Reading a nanobody interface on a pyrin domain-containing protein

The surface this nanobody covers is largely helical, with hydrophobic side chains lying among charged ones and a proline-containing loop alongside. It belongs to the target, a pyrin domain-containing protein from Percomorphaceae. Every structure and every verdict on binding here comes from computation rather than measurement.

Target sequence: MTTFTEVLLQTLEDLGDDDFKKFKWYLWQKGALDGFPEIGKSRLENADRLDTVDQMVQTYGTNTVKVTRIVLVKINQNNLPNPSESDLHRALHHRGRDWRGQ

Starting nanobody: QLQLVETGGGLVKPGGSLRLSCVVSGFDVSNHTMAWVRQAPGKELEWVSSIFAIFELIYYEDSVKGRFTISTDNAKNTLYLQMSSLKPEDTAVYYCARAARPFRRRDYDHWGQGTQVTVSS

Residues are numbered sequentially along each chain, not by an antibody scheme, and belong to the binder unless marked as the target's. Each step is compared with the working design, the best so far.

1. Q: What do I54->W and R106->L do to affinity for the target? A: They reduce predicted affinity and are dropped. In CDR2, I54 rests against target F4 and V7. In CDR3, R106 forms a salt bridge with target D87, touches target P83 and hydrogen-bonds to the backbone of target N82. The variant cannot be placed reliably, so neither change can be singled out.

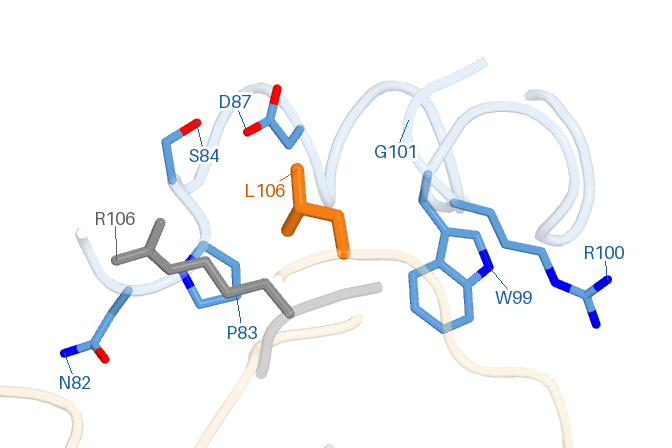
R106->L is shown with the old side chain gray, the new one orange and target residues, including N82, P83 and D87, blue. Each close-up shows one of several predicted models, with close polar atoms joined by dashes; the discussion ignores those that don't recur across predictions.

2. Q: Is the variant with R104->S and R106->G a downgrade from the working design? A: No, a predicted upgrade, and both changes are kept. R104 only grazed target D14, and serine has no steady partner. Glycine gives up the salt bridge, merely brushing target N82, P83 and D87. The binder shifts and P102 gains target L15, so shedding long side chains may let CDR3 settle better.

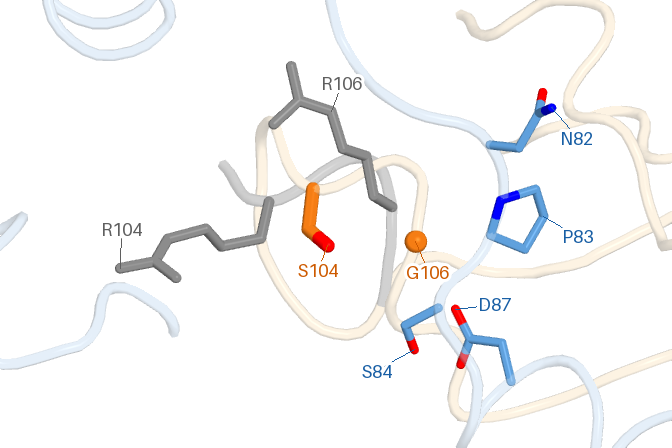
R104->S and R106->G are shown with target N82, P83 and D87, the old binder laid onto the new pose.

3. Q: Are F52->N and E56->Y bad news for binding? A: Yes, very bad news in the prediction, and neither stays. In CDR2, F52 lies against target T11, while E56 skims target R69. No dependable pose emerges. Losing the ring or the negative charge near arginine could each contribute.

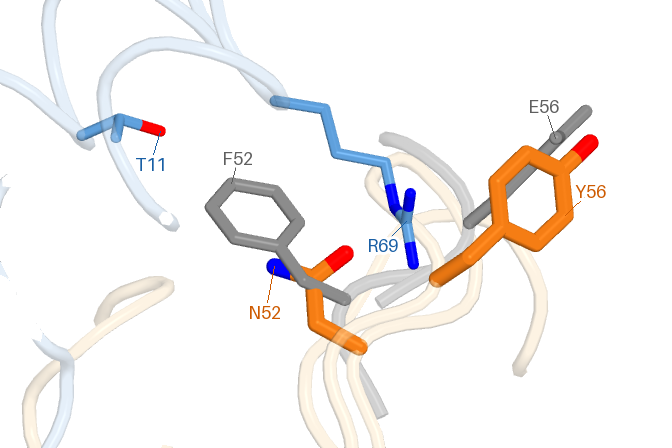
F52->N and E56->Y are shown with target T11 and R69.

4. Q: Good or bad for binding: L57->G with R105->W? A: Predicted to be very bad, so the working design stands. L57 in CDR2 contacts target R69 and L72, and R105 in CDR3 meets target L80. Glycine removes a hydrophobic side chain and tryptophan adds rigid bulk, but without a trustworthy pose the cause stays open.

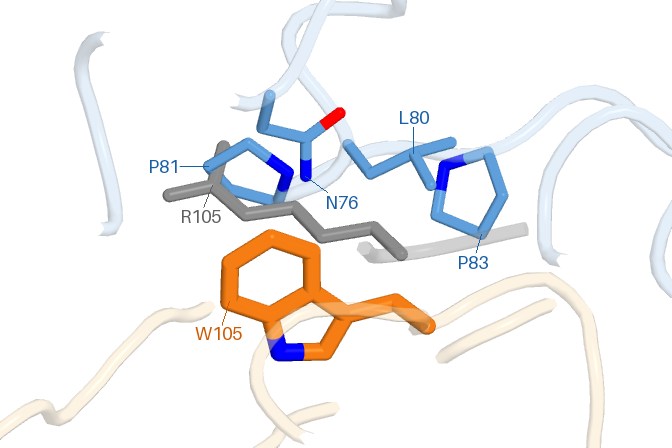
R105->W is shown with target N76, L80, P81 and P83.

5. Q: Does the variant with F52->E and F55->Y bind less well than the working design? A: Yes, less well as modelled, and it is set aside. F52 touches target T11, and F55, also in CDR2, sits among target F4, T11, T68 and L72. The new contacts are uncertain, though partly burying a charged glutamate could be costly.

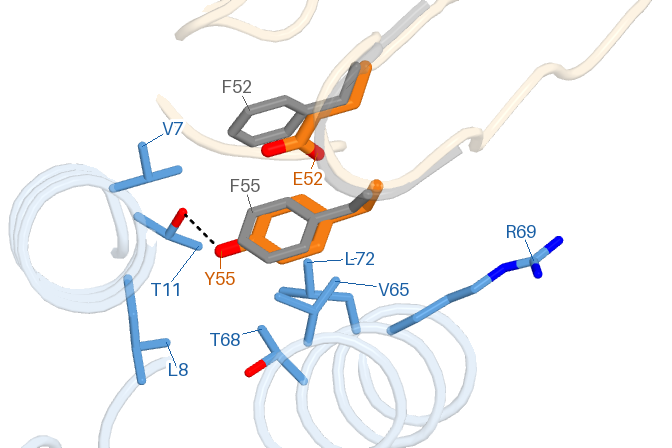
F52->E and F55->Y are shown with target T11, T68, R69 and L72.

6. Q: Any binding penalty from F55->Y alone? A: None; it is a predicted bonus and is carried forward. The ring keeps target T11, T68 and L72 and trades target F4 for V65. Tyrosine adds a hydrogen bond to target T11, and its backbone makes another to target R69. These gains seem to outweigh P102 losing target L15 as the pose moves. The result also points to F52->E as the liability in step 5.

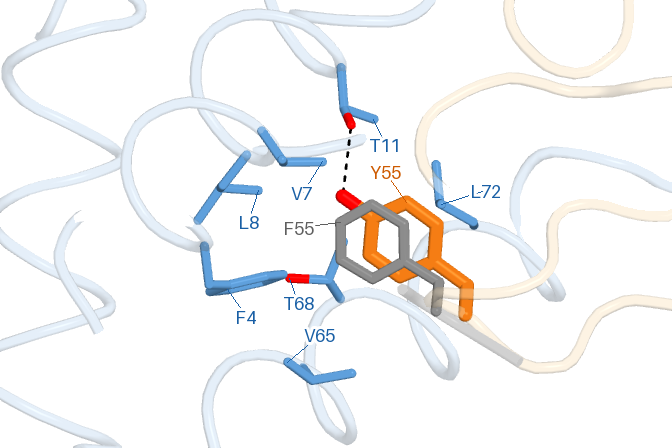
F55->Y is shown with target F4, T11, V65, T68 and L72.

7. Q: What does G106->Y do to affinity? A: It leaves predicted affinity about the same, so glycine stays. Where glycine hardly reaches target P83 and D87, tyrosine leans on target P83 and L88 and hydrogen-bonds to the backbone of target P81. P102 regains target L15, but the shifted pose brings framework E44 near target E85, and their like charges may cancel the gains.

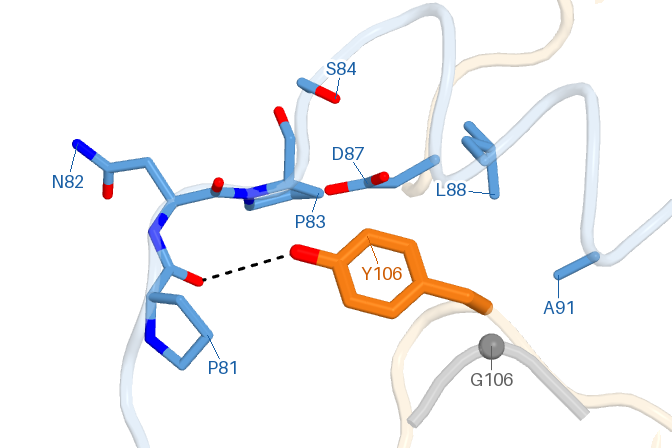
G106->Y is shown with target P81, P83 and L88, the old binder laid onto the new pose.

8. Q: Should I54->L with Y55->V be considered a downgrade? A: Yes, a large predicted downgrade, and it is discarded. I54 covers target F4 and V7, while Y55 bonds to target T11 and R69. The variant has no reliable placement. Valine lacks tyrosine's reach and hydroxyl, a plausible cause, though leucine may share the blame.

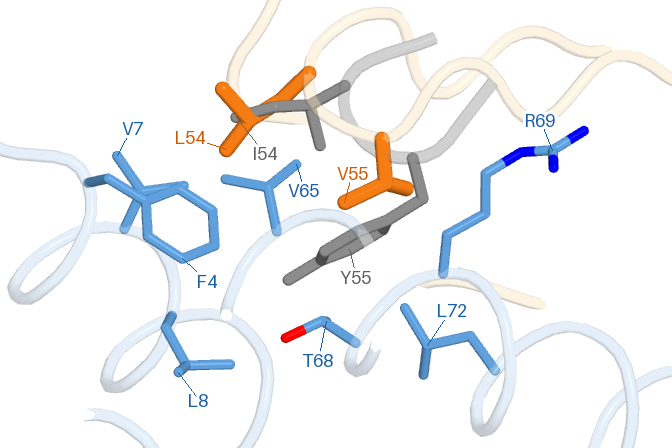
I54->L and Y55->V are shown with target F4, V7, V65 and L72.

9. Q: May I ask whether Y55->D and R105->K are bad news for binding? A: Yes, computed binding is far worse, and both are dropped. R105 now only brushes target P81, and lysine preserves its charge. Aspartate puts a charge where a ring lay against target V65 and L72. That looks the harsher change, but no credible pose confirms it.

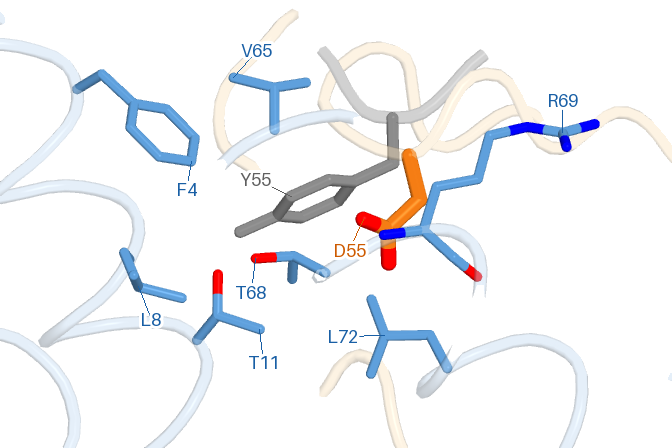
Y55->D is shown with target T11, V65 and L72, the variant laid onto the earlier design's pose.

10. Q: Good or bad for binding: N31->D with Y55->G? A: Very bad by prediction, so neither is kept. N31 in CDR1 touches target V7, an unpromising neighbour for a charge. Glycine removes the whole side chain that spans target T11, V65, T68 and L72. The modelled complex is too uncertain to separate these effects.

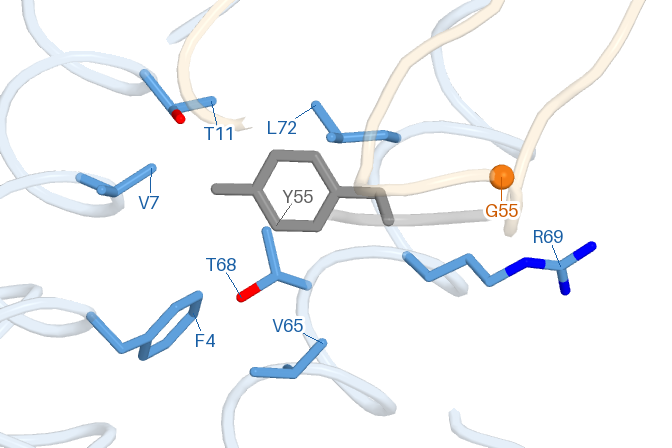
Y55->G is shown with target T11, T68 and L72, the variant laid onto the earlier design's pose.

11. Q: Does the R101->L variant bind less well than the working design? A: Yes, it is expected to, so arginine remains. Either side chain at this CDR3 position contacts target D14, and the shifted pose even adds Y108 against target L92 and W111 against target W99. The contacts do not explain the loss, although a positive charge may suit the acidic neighbour better.

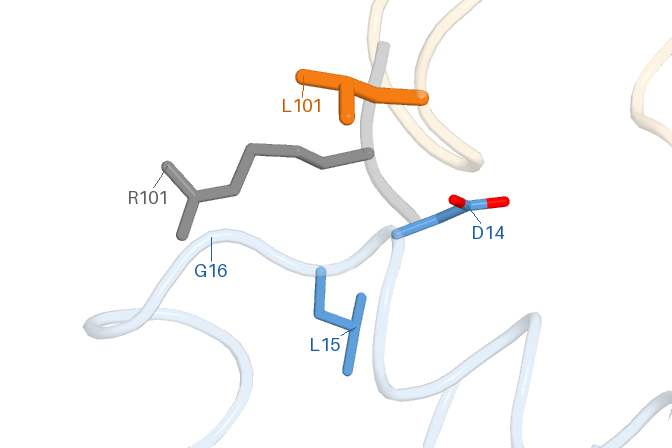
R101->L is shown with target D14, L15 and G16.

12. Q: Any binding penalty from D28->T and I54->F? A: None; the prediction is a bonus, and both join the working design. Position 28 in CDR1 has no lasting target contact before or after. F54 retains target F4 and V7 and also reaches target V65. As the pose adjusts, Y55 settles against target R69, L57 against target V73 and P102 against target L15. Fuller hydrophobic coverage is a plausible reason, though the two changes are not tested apart.

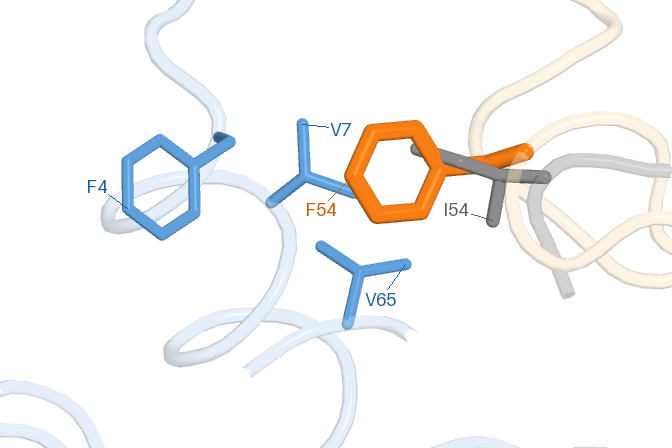
I54->F is shown with target F4, V7 and V65.

13. Q: What does F54->L do to affinity? A: It reduces computed affinity, so phenylalanine stays. Leucine holds target V7 and V65 but loses target F4. Y55 and L57 no longer lie against target R69, and L57 also leaves target V73. New contacts, including F52 with target V7 and W47 with target N82, apparently fail to compensate. The phenyl ring seems to fill this patch better and support its CDR2 neighbours.

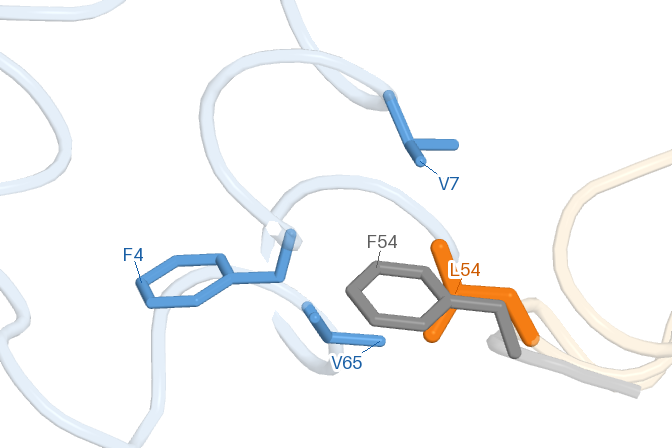
F54->L is shown with target F4, V7 and V65.

14. Q: Is the variant with L57->E and P102->T a downgrade? A: Yes, a steep one in the prediction, and it is rejected. L57 lies along target R69 and V73, and P102 against target D14 and L15. Both changes make nonpolar contact residues polar, and losing proline may loosen CDR3. With no convincing pose, either could be responsible.

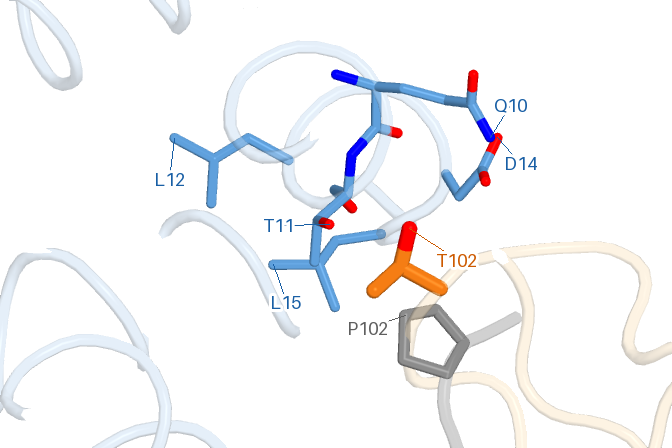
P102->T is shown with target T11, D14 and L15, the variant laid onto the earlier design's pose.

15. Q: Is F103->Y bad news for binding? A: No, it is good news for predicted binding, and it is adopted. This CDR3 ring moves from target L72 and N76 to target L15, D19 and L80, hydrogen-bonding to the aspartate. P102 gains target T11 and L72, and the S104 backbone bonds to target N76, although L57 loses target V73. The hydroxyl probably anchors the ring in a way that also seats the rest of the loop.

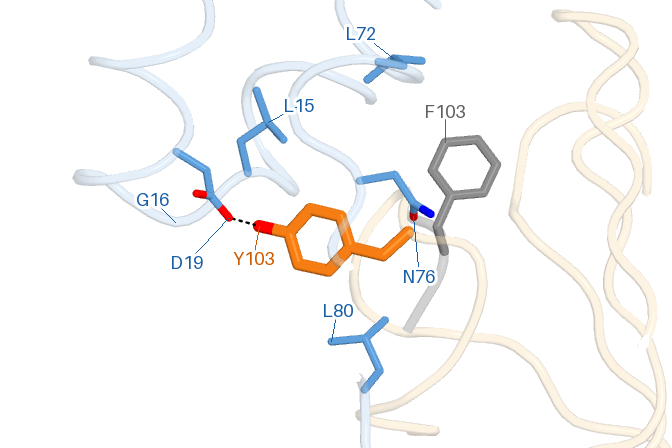
F103->Y is shown with target L15, D19, L72, N76 and L80.

16. Q: Good or bad for binding: F54->Y with Y55->G? A: Very bad as modelled, and the working design is unchanged. F54 occupies the nonpolar patch of target F4, V7 and V65, while Y55 bridges target T11 and the helix bearing target R69 and L72. The variant's position is unresolved. As in step 10, removing the Y55 ring is a likely cause, though the added hydroxyl at 54 may matter too.

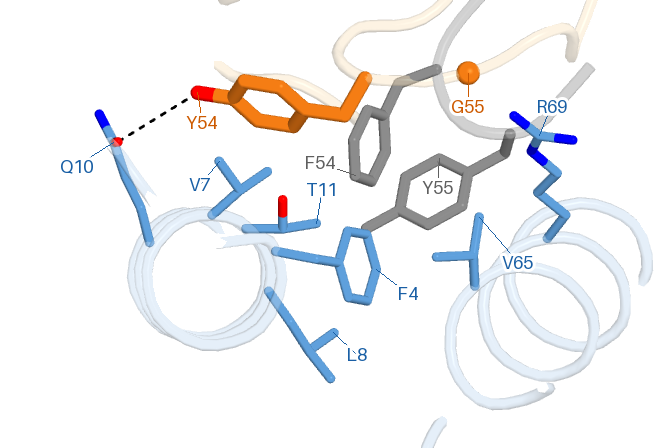
F54->Y and Y55->G are shown with target F4, V7, T11, V65 and R69.

17. Q: Does the Y59->V variant bind less well than the working design? A: Yes, less well by prediction, so tyrosine is retained. Y59 in CDR2 only skims target V73 and N76, and valine makes no steady contact. Meanwhile Y103 leaves target L15 and D19, hydrogen bond included, for target V73 and N76. Despite a new backbone bond between G106 and target P81, the cost may be indirect, with Y59 helping to keep Y103 in place.

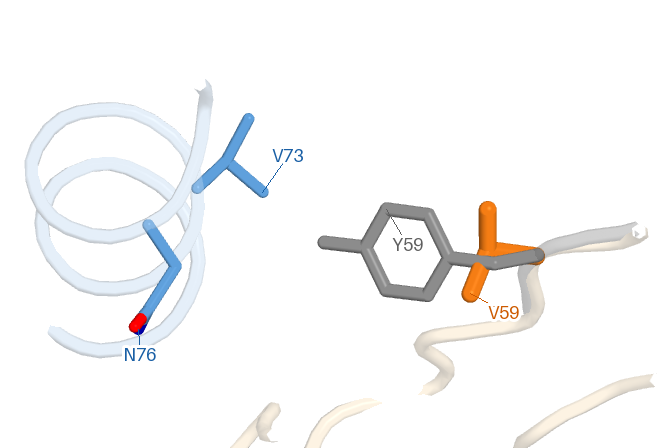
Y59->V is shown with target V73 and N76.

The best design overall comes from step 15 and carries D28->T, I54->F, F55->Y, F103->Y, R104->S and R106->G. It is predicted to bind far better than the start, with a confidently modelled interface.

Final sequence: QLQLVETGGGLVKPGGSLRLSCVVSGFTVSNHTMAWVRQAPGKELEWVSSIFAFYELIYYEDSVKGRFTISTDNAKNTLYLQMSSLKPEDTAVYYCARAARPYSRGDYDHWGQGTQVTVSS

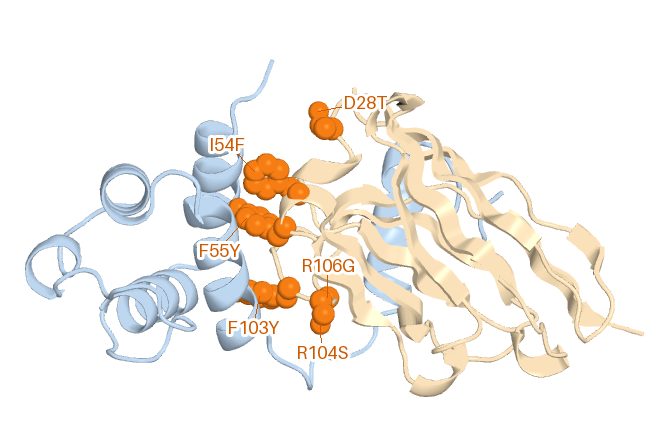
The whole final complex is shown with the target pale blue, the binder pale orange and the side chains that differ from the start as orange spheres.

Against this target, the predictions favor aromatic anchors in CDR2 and CDR3. Phenylalanine suits position 54, over target F4, V7 and V65. Tyrosine suits 55 and 103, where a ring can rest on hydrophobic residues while hydrogen-bonding to target T11 and D19, respectively. Around these anchors, L57 and P102 supply nonpolar contact, S104 bonds to target N76, and R105 bonds to target L80 and N82. Framework V37, L45, Y95 and W111 together cover target P83 and L88.

The predictions also favor keeping Y59 and R101 and, on the weaker evidence of paired changes, F52, L57 and P102. Position 106 needs no salt bridge, and glycine serves about as well there as tyrosine. They argue against leucine at 54 and, again from paired changes, against small or acidic residues at 55 and 57 and polar ones at 52. Extra contacts at the edge appear to be worth little if they bring like charges together or displace an aromatic anchor.